# A nanobody against an OmpR/PhoB-type domain

This site on an OmpR/PhoB-type domain-containing protein from Enterobacterales mixes oily side chains, charged lysines and exposed strand backbone. A binder must cover the nonpolar surface without leaving buried polar groups unpaired.

Target: MPTEVYGFIINGCVIFNVEKRKLICYQDESADMAFSIKIVSLNDTQSRLLSFLLRNRGDDFIDKENIMESVWDDFGLSSSSQRLWQSVNDLRKKLFVVGVKNDIIINVHGAGYKIDDSQVLSLYAY

Starting nanobody: QVQLVESGGGLVQAGGSLRLSCAASGRTDDILAMGWFRQAQGKEREFVATITWESGITYYTNSVKGRFTISRDDATNTVYLQMNSLKPEDTAIYYCAAYLPDPSDSDDVGSAEKYWGQGTQVTVSS

The two are predicted to dock like this:
Amino acid sequence: MPTEVYGFIINGCVIFNVEKRKLICYQDESADMAFSIKIVSLNDTQSRLLSFLLRNRGDDFIDKENIMESVWDDFGLSSSSQRLWQSVNDLRKKLFVVGVKNDIIINVHGAGYKIDDSQVLSLYAY
Amino acid sequence: QVQLVESGGGLVQAGGSLRLSCAASGRTDDILAMGWFRQAQGKEREFVATITWESGITYYTNSVKGRFTISRDDATNTVYLQMNSLKPEDTAIYYCAAYLPDPSDSDDVGSAEKYWGQGTQVTVSS
């Protein structure tokens, strides 16, 4: 029974491979009839952050203390609300550049973030 | 760094079928996608079909949808193009393409490079 999510499809067109830390857009929007592939690399923290947000996308919101614990603290890294905010902004930029034109990460002021669940599907490995 | 060898081209009457094959060798571990382009005499090379390597997602140019099927064999790094209901306007040199990351690209943002085979002639007579 496949139980392991290896990645996500975002907006039906961008694949996030968690282990390889890649955002990959197949069929760039700028191509008229040409096929191309755009690749954006994430560092370890960015990949963990995006993976954590997407795995928890069904929740009303994702608490910032839980994010900081799972993405930084559990890996022996220091965390802060400011570092989280900057990392989310950096993720937004990378998502936009690779082809996710609608921001899927929604601020919940003072509390954390939520994900536009309608734009995301999980990819499972057997 | 990657070598692509096409086969399966030939002459066929309109309404007939052909199956193209393309085997990749060399630097195959990084293949992101493989596919087919074609170039009719006096025209520019145009996209036909692509299949993503990890996820198996397929893309087709509109003029071949429903008639052509792209598939892959992971074990042999081979892509196939099953071409049914062939028309004279399908006459072209068909080129295999492989998409790999640019090995010299150290930036977080990049594009896959395309590597080409030598091409195989497909001729559809009326």

All structures are computed, and every outcome reflects a model's assessment of the interface rather than a measurement. Numbering is sequential along each chain. Each round modifies the baseline, the best design so far.

## CDR3 and the target strand

Would I regret ordering Y99V with P101T and G110I?

Prediction: Probably; binding gets far worse. In the baseline, binder Tyr99 hydrogen-bonds to the backbone of target Phe35, while Pro101 grazes target Ile39 and Gly110 pairs with its backbone. The variant cannot be placed reliably, so no single substitution takes the blame.

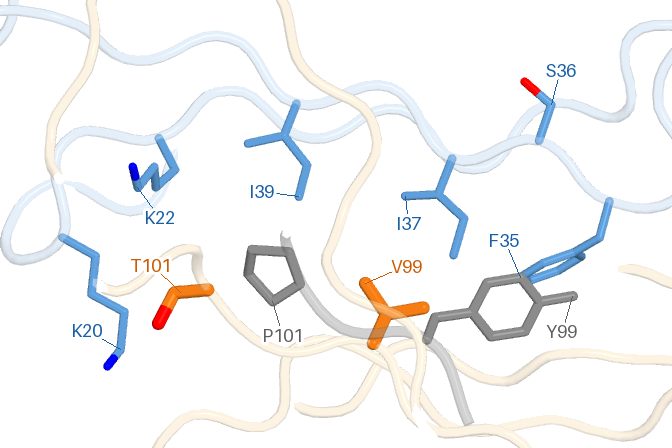
Y99V and P101T, old side chains gray and new ones orange, with target Phe35, Ile37 and Ile39 in blue. Dashes in these pictures mark polar contacts in a single prediction; a bond that most other predictions lack is treated as absent in the text.

Is L32I with Y99R a gain, a loss or neutral?

Prediction: A large loss. Binder Leu32 originally rests on target Ile37 and Ile39, and Tyr99 on target Phe35 and Ile37. Arginine's charge may suit this oily patch poorly, but no dependable structure separates the substitutions.

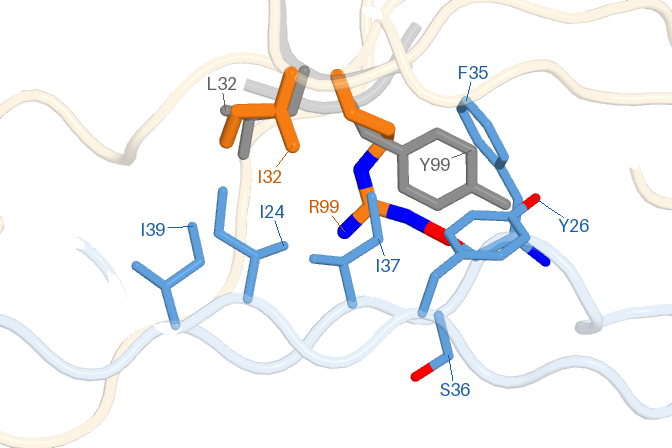
L32I and Y99R with target Phe35, Ile37 and Ile39.

Does A112P diminish modelled binding?

Prediction: Yes, it does. Proline keeps alanine's packing against target Ile37 and adds Ile39, but loses the backbone hydrogen bond to Ile37. Its lack of an amide hydrogen is the likely cause.

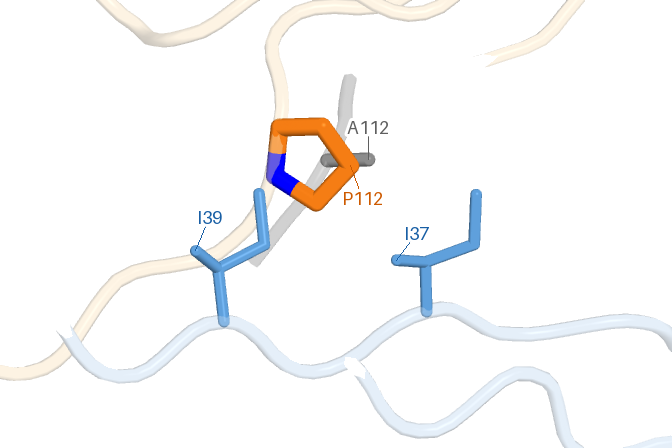
A112P with target Ile37 and Ile39.

## CDR2 and CDR1

Does combining E54Q, Y59H and G110L improve or worsen predicted binding?

Prediction: It worsens it greatly. Binder Glu54 starts with a hydrogen bond to target Asn17 and a salt bridge to target Lys20. Binder Tyr59 covers target Tyr26 and Phe35, and Gly110 pairs with target Ile39. The variant's placement is too uncertain to explain the loss.

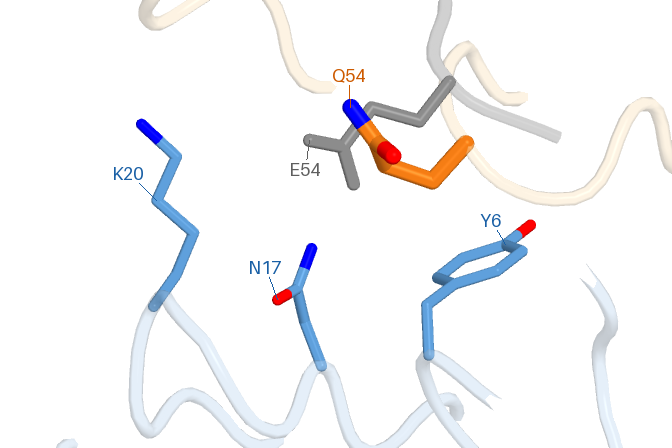
E54Q with target Tyr6, Asn17 and Lys20.

Would I regret ordering E54S?

Prediction: Not really; binding is about unchanged. Serine trades the links to target Asn17 and Lys20 for packing and a backbone hydrogen bond with target Tyr6. The exchange appears even, and the baseline keeps glutamate.

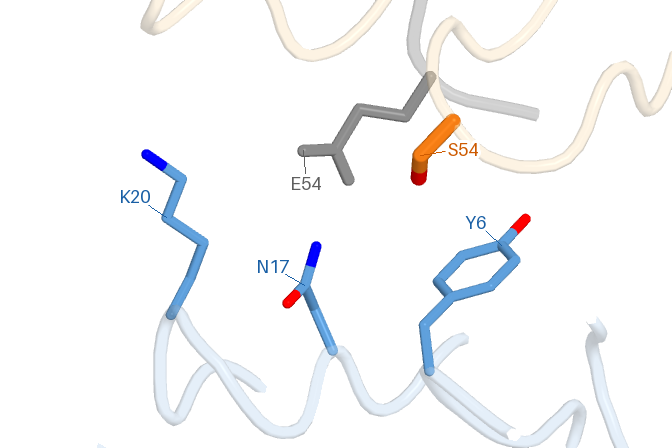
E54S with target Tyr6, Asn17 and Lys20.

Is L32F a gain, a loss or neutral?

Prediction: A loss. The ring may be too bulky where leucine meets target Ile37 and Ile39, though no reliable structure confirms this.

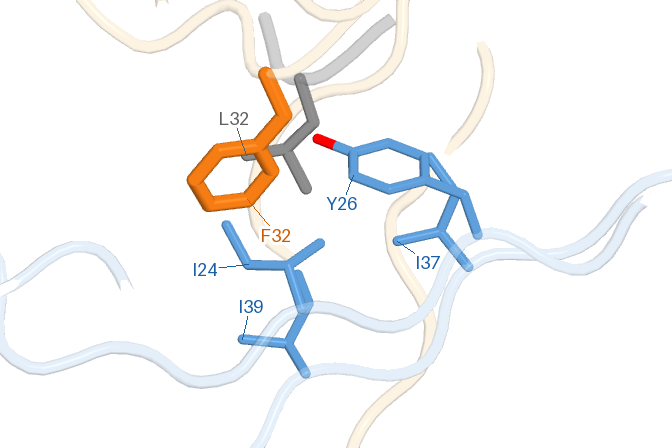
L32F with target Ile24, Tyr26, Ile37 and Ile39.

Does T50V diminish computed binding?

Prediction: No; it is enhanced, and T50V joins the baseline. Both side chains lie against target Phe35. Replacing a hydroxyl with a methyl preserves the shape and probably gives that ring a better nonpolar neighbor.

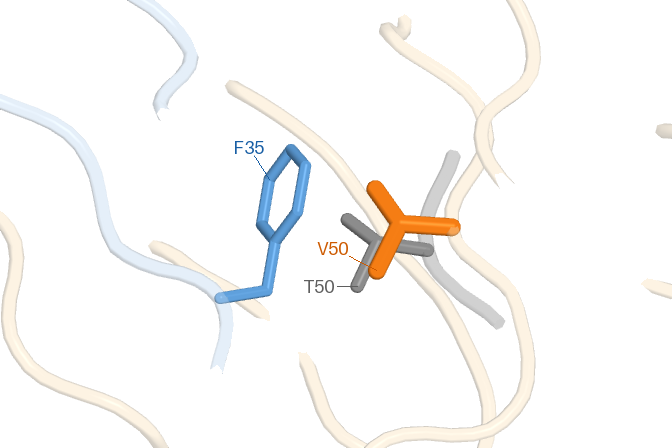
T50V with target Phe35.

Does L32Q improve or worsen expected binding?

Prediction: It worsens it sharply. Baseline Leu32 contacts target Ile37 and Ile39, and its backbone now hydrogen-bonds to target Tyr26. Glutamine only brushes them, suggesting that a polar amide fits poorly. Binder Asp108 also loses its packing against target Lys94.

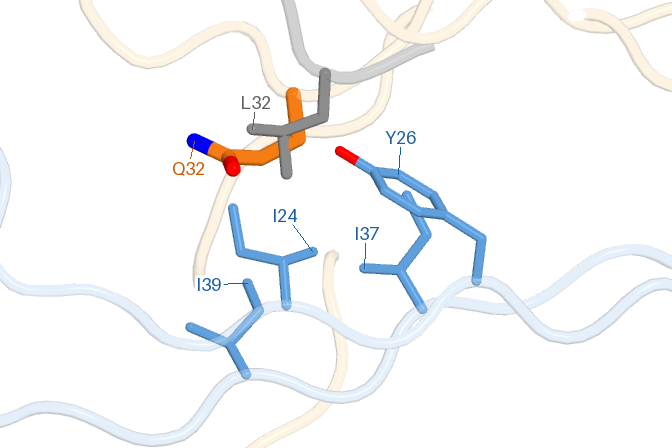
L32Q with target Ile24, Tyr26, Ile37 and Ile39.

## The CDR3 flank and CDR2 tip

Is S111I an order I would regret?

Prediction: Not really; binding stays about level. Serine skims target Ile37, Lys38 and Ile39, whereas isoleucine settles against Lys38. The closer contact brings no evident benefit, and the baseline stands.

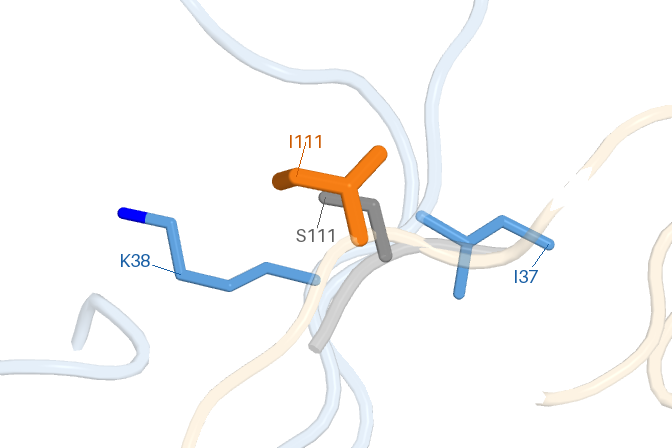
S111I with target Ile37 and Lys38.

Does K114M count as a gain, a loss or neutral?

Prediction: A loss. Both side chains merely graze target Phe35, so local contacts do not explain it. Elsewhere, binder Leu32 loses its backbone hydrogen bond to target Tyr26, which may contribute.

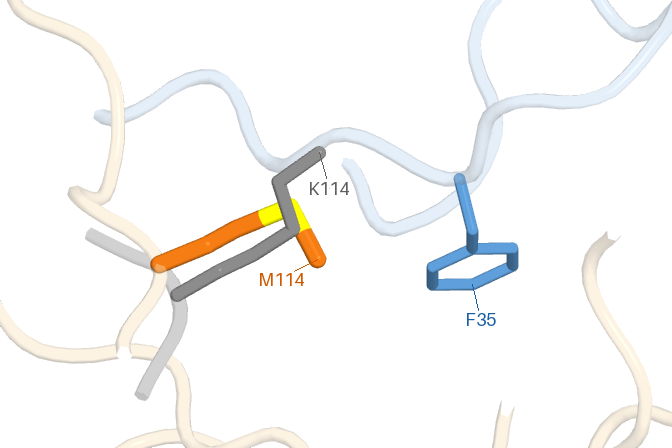
K114M with target Phe35.

Do S55V, G110E and S111I together diminish modelled binding?

Prediction: No; it is enhanced, and all three enter the baseline. Binder Val55 nestles against target Ile15 and Leu123, which serine hardly reaches. Binder Glu110 keeps the backbone bond to target Ile39 and adds packing there, while Ile111 meets target Lys38. Since S111I alone is neutral, the gain probably needs at least one of its companions.

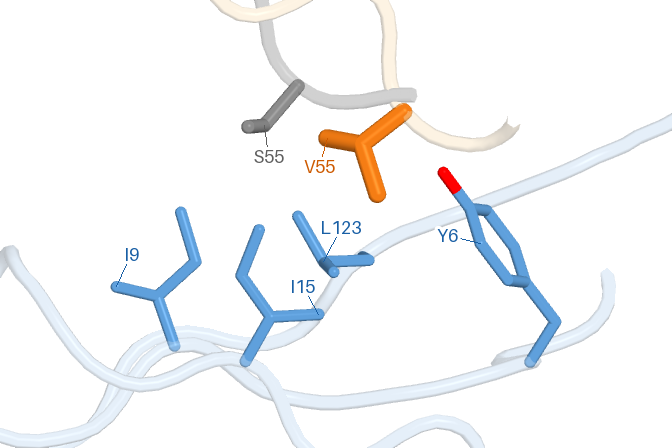
S55V with target Tyr6, Ile9, Ile15 and Leu123.

## Around target Tyr26 and Phe35

Does L32V with T52F improve or worsen predicted binding?

Prediction: It improves it, and both are carried forward. Where binder Thr52 contacts target Tyr26, Phe52 also reaches target Ile15, Ile24, Phe35 and Ile37. Binder position 32 shifts from target Ile37 and Ile39 to Ile24. The smaller valine may make room for the ring, but neither substitution is tested alone. Packing against target Ile39 also passes from binder Glu110 to Ala112, and binder Phe47 leaves target Ala34.

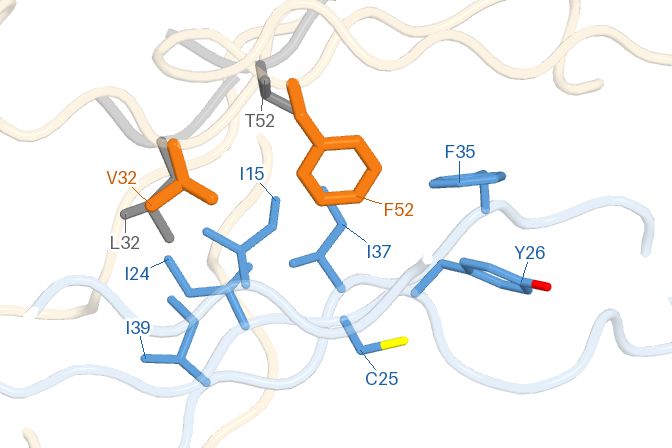
T52F and L32V with target Ile15, Ile24, Tyr26, Phe35 and Ile37.

Would I regret ordering A33M?

Prediction: Probably; binding gets much worse. Alanine scarcely meets target Ile37, while methionine presses against it and target Phe35. However, binder Phe52 loses target Ile24 and Ile37, and binder Glu46 loses target Met33, suggesting that the longer side chain crowds the interface.

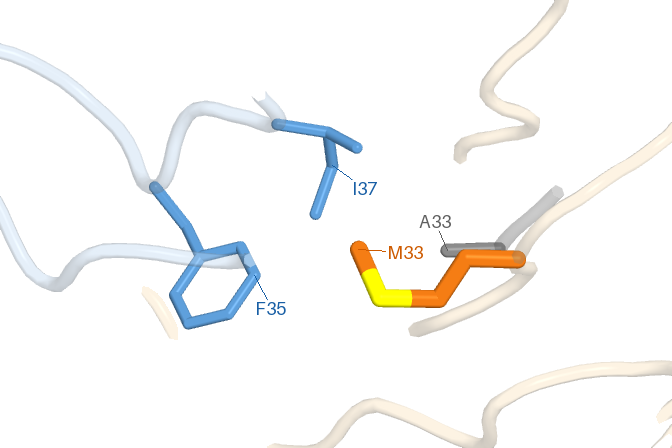
A33M with target Phe35 and Ile37.

Is F52L with Y99N a gain, a loss or neutral?

Prediction: A large loss. Of the ring's partners, binder Leu52 retains only target Tyr26. Binder Asn99 keeps target Ile37 but loses tyrosine's packing and hydrogen bond with target Phe35. Binder Glu46 again leaves target Met33. Removing either ring, or both, could be responsible.

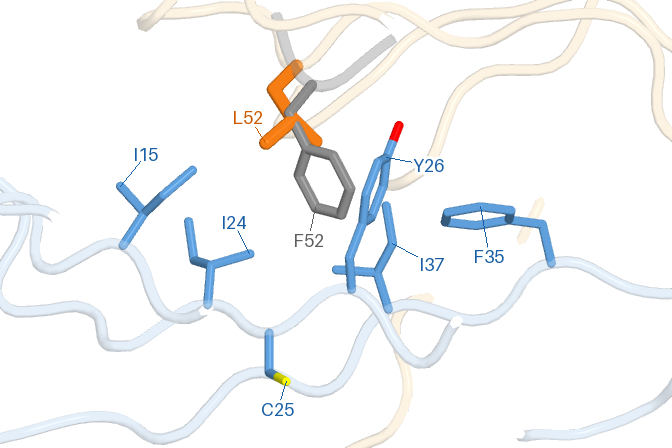
F52L with target Ile15, Ile24, Tyr26, Phe35 and Ile37.

Do A33Y, F52M and D108Q together diminish computed binding?

Prediction: Yes, severely. In the baseline, small Ala33 and the Phe52 ring both border target Ile37, and binder Asp108 forms a salt bridge with target Lys94. Crowding, reduced packing and lost charge are all plausible causes, but the variant has no trustworthy placement.

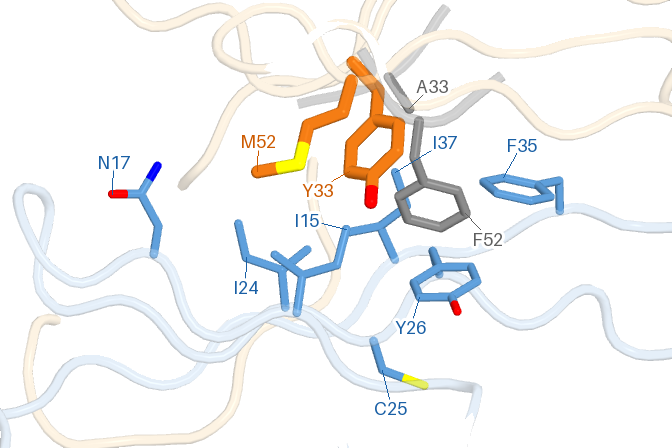
F52M and A33Y with target Ile24, Tyr26, Phe35 and Ile37.

## The whole interface

The best design carries L32V, T50V, T52F, S55V, G110E and S111I. Its interface is confidently modelled, and its predicted binding is far better than the starting nanobody's.

Final nanobody: QVQLVESGGGLVQAGGSLRLSCAASGRTDDIVAMGWFRQAQGKEREFVAVIFWEVGITYYTNSVKGRFTISRDDATNTVYLQMNSLKPEDTAIYYCAAYLPDPSDSDDVEIAEKYWGQGTQVTVSS

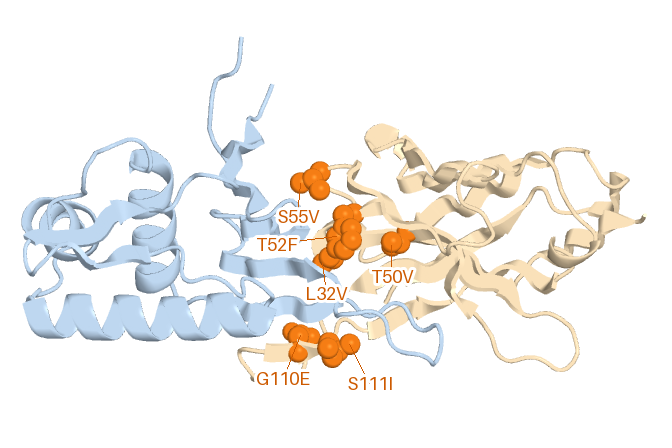
The final complex, target pale blue and binder pale orange, with substituted side chains as orange spheres.

The predictions favor fitted nonpolar coverage around target Tyr26, Phe35 and Ile37. On the binder, that means valine at 50, the only gain isolated, and probably aromatic rings at 52 and 99, a modest aliphatic residue at 32, and valine at 55 toward target Ile15 and Leu123.

The favored design also pairs the backbones of binder positions 108, 110 and 112 with target Ser41, Ile39 and Ile37, and keeps binder Asp108 beside target Lys94. Binder positions 54 and 111 tolerate some change. The predictions argue against proline at 112, bulk at 33, glutamine or phenylalanine at 32, and methionine at 114.